Nanobody substitutions against an MmcQ/YjbR family protein

The target is a predicted DNA-binding protein of the MmcQ/YjbR family from Xanthomonadales.

Target sequence: MAKKASQRDLDSWLGRLPGVSTDVKWGADLCYLVRDKMFCVYCLEGEGKGSLSFKAGEDRFLELTDRPGFVPAPYLARAHWVKLDDTSVLPREELQALLRQAYDLIVAKLPKKVQKELAAG

Starting nanobody, numbered sequentially rather than by an antibody scheme: QVQLVESGGGLVQAGGSLRLSCAASGSIFGIYYMGWYRQAPGKERELVAAIRRGDGYTYYADSVKGRFTISRDNAKNTVYLQMNSLKPEDTAVYYCAADDGAEDKIYWGQGTQVTVSS

Predicted structure:
Amino acid sequence: MAKKASQRDLDSWLGRLPGVSTDVKWGADLCYLVRDKMFCVYCLEGEGKGSLSFKAGEDRFLELTDRPGFVPAPYLARAHWVKLDDTSVLPREELQALLRQAYDLIVAKLPKKVQKELAAG
Amino acid sequence: QVQLVESGGGLVQAGGSLRLSCAASGSIFGIYYMGWYRQAPGKERELVAAIRRGDGYTYYADSVKGRFTISRDNAKNTVYLQMNSLKPEDTAVYYCAADDGAEDKIYWGQGTQVTVSS
């Protein structure tokens, strides 16, 4: 079992990605965004505190939700998001790779000009 | 698509109470948060209170804690904001908002005016 990912871990890992910003929505959701599009949400408050939801994409949604520890993200499953209630079920390298993939999925849907701007930065 | 209709605003003396209602209709099963923003003239819209559907977690801005209570009636798809001990600085247009994260979209009501006289 790896150590649970903290907000500090996520800020370190995701803050290195081009164009990433954060916003706290509804006083409870720490959102990581690129060009105002969410790719990862860390729960700050309530029963799910410390859980992590992120975009899996159409291609991997069913694969990931079949793995132990993954569930369809409540209210986000239509957009092919998954949730980990306990991030310690994954090695940290694997978690970082999945979060980078979530970022890349969002970037791939941005206008090509924007994609080039992000790659240069 | 989601439609939000606010009601319950009005004019009230300082120290008084009002109860705002927001009825949601349409494709509401993807709505994860509902809440209330307010906007006073010349100011930015600010989050006042929110409620999360899954676990019922509630958020309040510091300026309204202890005076305002948000609640939800799932059967009616309606959220309420009970506003007690109102102050002139609570005067604003109050907007219901709903978050459909799957569409990456926040839906807004038309707004209801709350005016608190001194």

All structures and binding effects here are computational predictions, with no experimental measurements behind them.

1. D99→E in the binder's CDR3 is predicted to diminish binding. The aspartate lies against target W26 and hydrogen bonds to it. Glutamate keeps both interactions and adds a salt bridge to target K25, so the contacts alone don't account for the loss. The longer side chain may fit less comfortably beside the tryptophan. The starting nanobody remains the current lead.

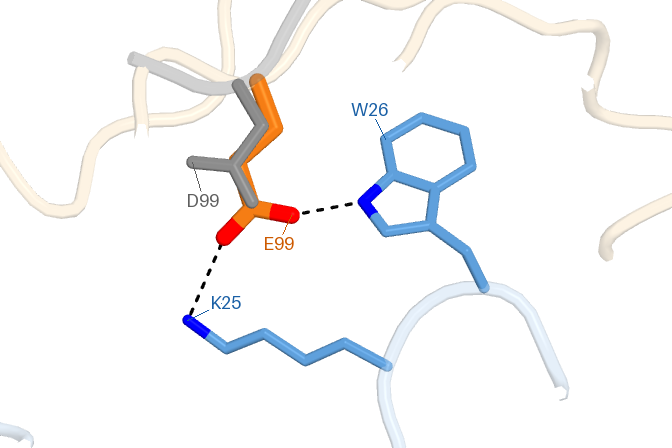
Binder D99→E beside target K25 and W26, with the old side chain in gray, the new one in orange and target residues in blue. Dashes in these pictures mark polar contacts in a single prediction; the discussion ignores those that don't recur across predictions.

2. With D104→Y in CDR3, predicted affinity is essentially unchanged. The aspartate only grazes target K25, D36, K37 and M38, whereas tyrosine hydrogen bonds to target D23 and rests against K25, L33 and M38. Binder A97 also picks up target W26, but binder E103 loses its salt bridge to target R78. The gains and the loss may cancel, and the substitution is not kept.

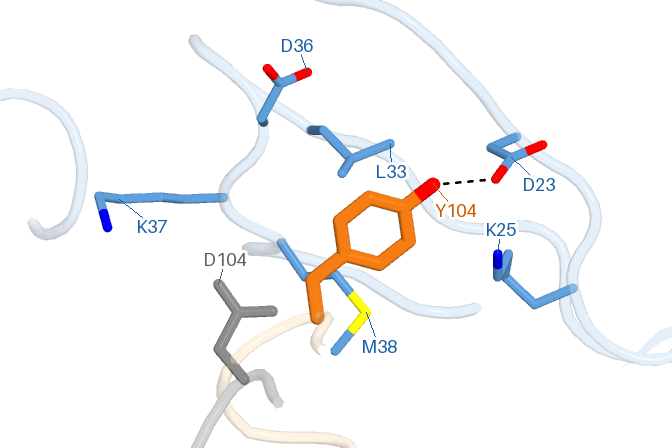
Binder D104→Y with target D23, K25, L33, D36, K37 and M38.

3. Y32→D in CDR1 is predicted to boost binding. Both the old ring and the new carboxylate side chain sit against target Y75, and no new interaction explains the gain. A smaller residue or an added negative charge may suit this spot, but the trial cannot separate those ideas. The D32 variant becomes the current lead.

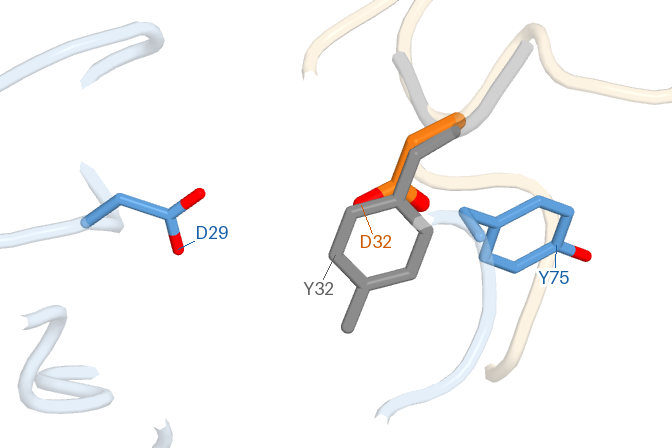
Binder Y32→D with target D29 and Y75.

4. Predicted affinity increases with G101→Y in CDR3. Glycine, having no side chain, only brushes target M38 and L76. Tyrosine reaches across target K25, D29, M38, V41 and L76 and hydrogen bonds to D29, while binder D99 gains a salt bridge to target K25. The ring probably covers nonpolar surface that glycine leaves unused, with the hydroxyl suiting the acidic residue beside it. Y101 joins D32 in the current lead.

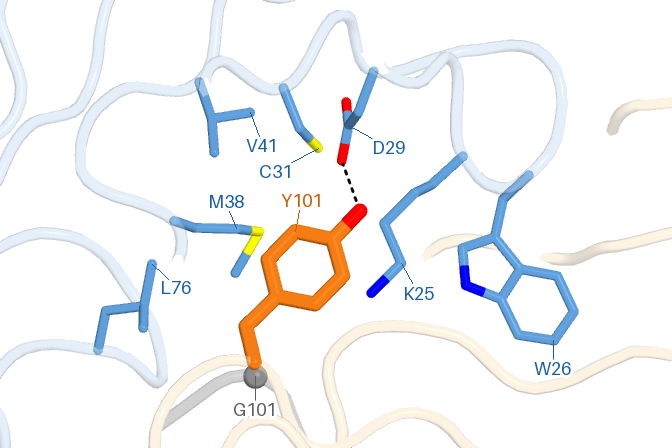
Binder G101→Y among target K25, W26, D29, C31, M38, V41 and L76.

5. Y57→A in CDR2 is expected to hurt binding badly. The tyrosine lies across target A28, E45 and G46, and alanine makes no lasting contact with the target. Elsewhere, binder A97 meets target W26 and binder A102 leaves target L76. The likeliest cost is the loss of a broad, flat surface that a methyl group cannot replace, and Y57 stays.

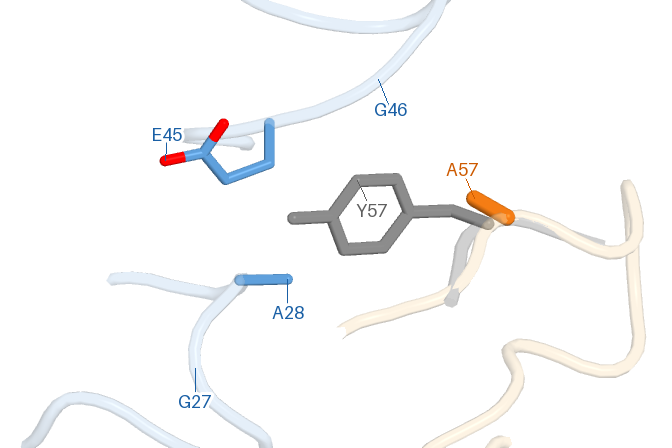
Binder Y57→A near target G27, A28, E45 and G46.

6. D100→E in CDR3 makes no appreciable difference to predicted binding. Either acid forms a salt bridge with target R78, whose long, flexible side chain can plausibly accommodate the extra methylene. Binder D99 loses its salt bridge to target K25 without an evident penalty, which suggests that this pairing is secondary. The current lead keeps D100.

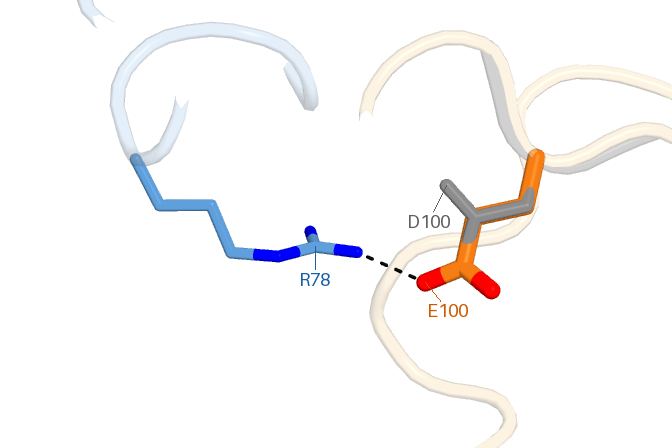
Binder D100→E beside target R78.

7. Predicted affinity holds about level with D104→G. The aspartate has only glancing contact with target D36, K37 and M38, and glycine has nothing persistent. Binder A102 also slips away from target L76. Since both enlarging and removing the side chain are neutral, position 104 seems to contribute little. The substitution is not carried forward.

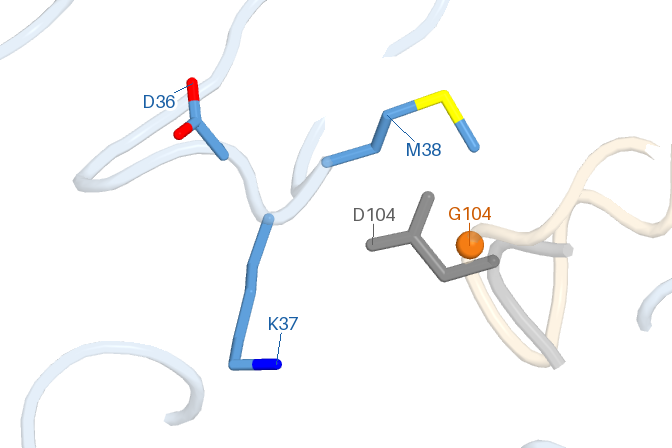
Binder D104→G near target D36, K37 and M38.

8. Y101→D is predicted to diminish binding sharply. Aspartate still touches target M38 and L76 and forms a salt bridge with K25, but it gives up the tyrosine's contacts with target V41 and D29, including the hydrogen bond. A carboxylate is costly to strip of water next to nonpolar residues, and this one may also repel target D29. The new salt bridge apparently cannot pay for that, so Y101 stays.

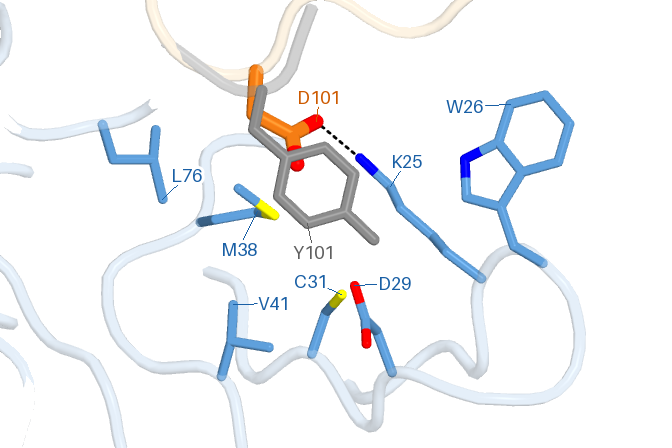
Binder Y101→D among target K25, W26, D29, C31, M38, V41 and L76.

9. With A102→F in CDR3, predicted affinity decreases steeply. Alanine nestles against target L76 and R78. Phenylalanine contacts target R78 and A79 instead, and binder D100 loses its salt bridge to R78. A reasonable reading is that the ring is too bulky for the alanine's niche and disturbs the neighboring charge pair. The current lead retains A102.

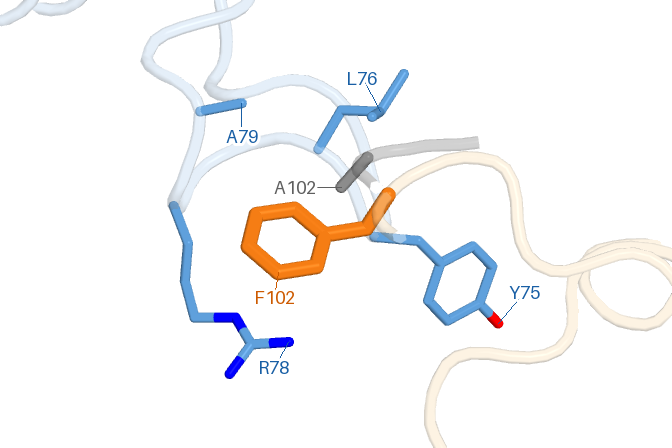
Binder A102→F with target Y75, L76, R78 and A79.

10. D99→F is expected to hurt binding severely. Phenylalanine lies against target K25 and W26 but can make neither the aspartate's salt bridge to the lysine nor its hydrogen bond to the tryptophan. Binder Y59 gains contact with target W26, while binder Y33 loses target A28. Together with the glutamate result, this suggests that position 99 needs both a polar acceptor and a short reach. D99 is retained.

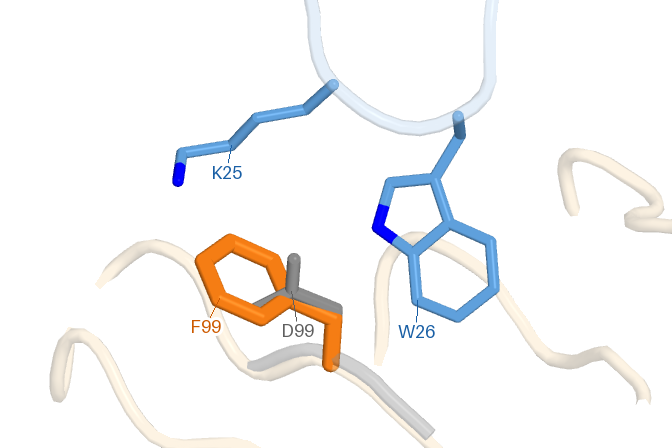
Binder D99→F beside target K25 and W26.

11. Predicted affinity decreases with Y101→F. The ring still meets target K25, D29, M38 and L76, but the hydrogen bond to D29 and the contact with V41 disappear. Binder D104 gains a salt bridge to target K25, while binder Y33 parts from target A28 and binder A102 from target L76 and R78. Only the hydroxyl is removed, so it appears to matter, and the milder penalty than with aspartate suggests that the ring contributes too. Tyrosine stays.

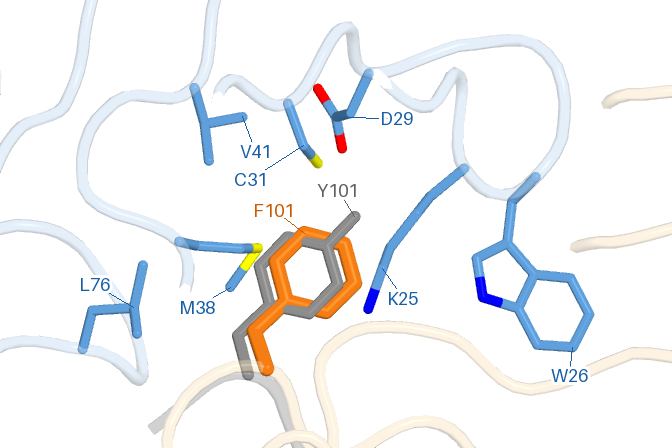
Binder Y101→F among target K25, W26, D29, C31, M38, V41 and L76.

12. D100→S is predicted to diminish binding. The salt bridge to target R78 goes, and serine finds no stable partner on the target. Binder Y33 also loses target A28, and binder A102 loses target L76 and R78. Because glutamate is tolerated here and serine is not, the negative charge probably matters more than the exact length. The current lead is unchanged.

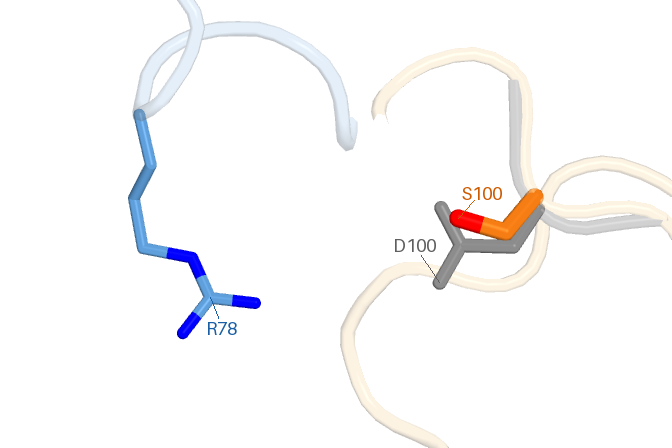
Binder D100→S beside target R78.

13. Y59→Q in CDR2 is expected neither to help nor to hurt. The tyrosine rests on target G27, whereas glutamine hydrogen bonds to that glycine's backbone, apparently an even trade. Binder D104 gains contact with target K37 and a hydrogen bond to the backbone of target M38, while binder A102 loses target L76 and R78. With no net benefit, Y59 is left in place.

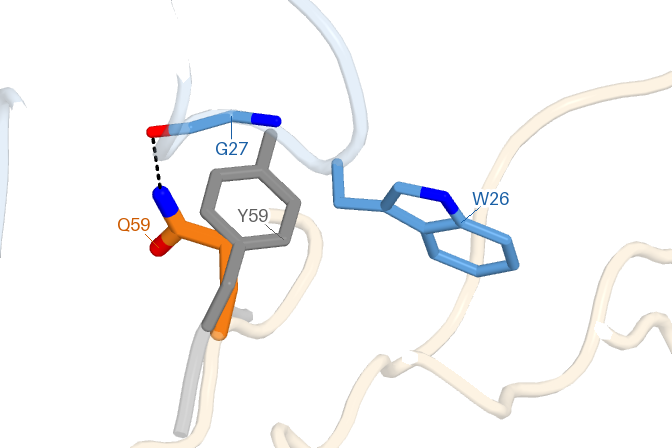
Binder Y59→Q near target W26 and G27.

14. A102→Q is expected to hurt binding. Glutamine preserves the alanine's contacts with target L76 and R78 and extends to A79, but binder D100 again loses its salt bridge to target R78. As with phenylalanine, a larger side chain seems to crowd this corner, and touching more of the target does not compensate. The substitution is dropped.

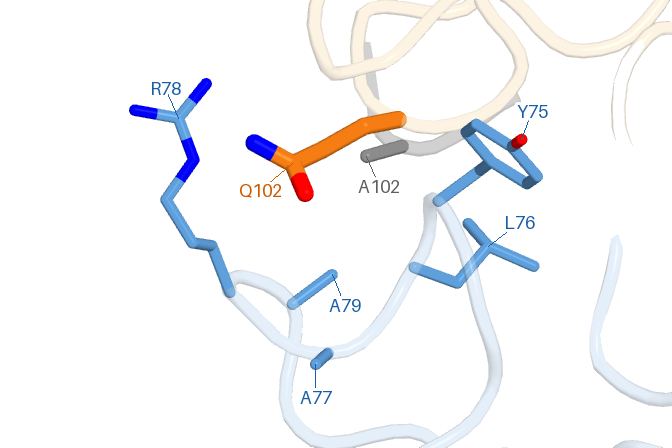
Binder A102→Q with target Y75, L76, A77, R78 and A79.

15. A102→L brings a large decrease in predicted affinity. Leucine keeps the contact with target L76 but loses target R78. This time the binder's D100 salt bridge survives, so its loss cannot be the whole story at position 102. Nor does the missing contact explain much, since alanine loses it at no net cost in trial 13. Limited room is the inference that fits all three replacements, and A102 stays.

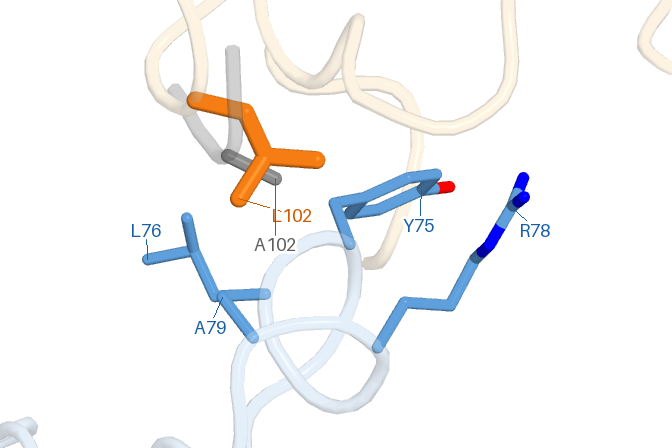
Binder A102→L with target Y75, L76, R78 and A79.

16. Y57→K is predicted to diminish binding greatly. Where tyrosine covers target A28, E45 and G46, lysine only skims A28, C43 and E45, forming no salt bridge with the glutamate. Binder R52 also loses its salt bridge to target D29 and its hydrogen bond to the backbone of target E45. New interactions appear, from the binder's G54 backbone, Y101 and D104 to target Y75, W26 and K37 respectively, but they do not offset the losses. As with alanine, the missing ring is the likely problem, perhaps compounded by a positive charge near binder R52. Y57 is kept.

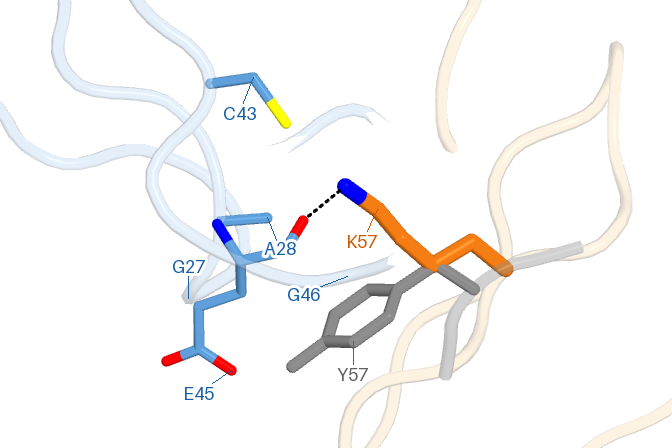
Binder Y57→K near target G27, A28, C43, E45 and G46.

17. K105→Y in CDR3 is expected to help binding. Neither lysine nor tyrosine makes sustained contact with the target, so the contacts offer no explanation. An indirect effect on the shape of CDR3, or the removal of a positive charge, is possible but unproven. Y105 is carried into the current lead.

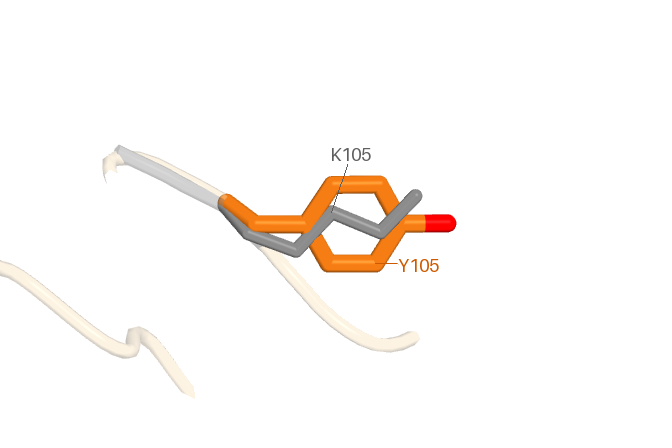
Binder K105→Y, with no target residue close enough to be drawn.

The best design overall combines Y32→D, G101→Y and K105→Y, and its predicted binding is far better than that of the starting nanobody, with a confidently modelled interface.

Final sequence: QVQLVESGGGLVQAGGSLRLSCAASGSIFGIDYMGWYRQAPGKERELVAAIRRGDGYTYYADSVKGRFTISRDNAKNTVYLQMNSLKPEDTAVYYCAADDYAEDYIYWGQGTQVTVSS

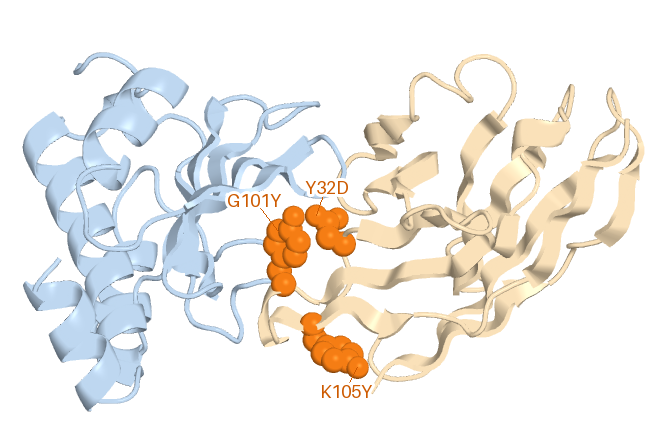
The whole final complex, with the target in pale blue, the binder in pale orange and the side chains that differ from the start as orange spheres.

The predictions favor a binder that surrounds target W26 and supplies polar partners for target D29. Binder Y33, Y37, L47 and A50 gather around the tryptophan, and binder Y33 and R52 engage the aspartate, although no trial tests those positions directly. At binder position 99, a short acid that hydrogen bonds to target W26 is preferred over either a longer acid or a nonpolar ring.

Tyrosine is favored at binder positions 101 and 57. At 101 it combines a ring against target M38 and L76 with a hydrogen bond to target D29, and at 57 it covers target A28 and E45 in a way that neither alanine nor lysine matches. Around target R78, the preference is for an acid of either length at binder position 100 and a small residue, alanine, at 102. Binder D32 and Y105 are also favored, for reasons the contacts do not reveal, while positions 59 and 104 tolerate the substitutions tried.

The predictions argue against removing the ring at binder position 57 or 101, neutralizing the acid at 99 or 100, and adding bulk at 102. They also caution against judging a substitution by a new salt bridge alone, since binder E99 and D101 each gain one with target K25 and still lower predicted affinity.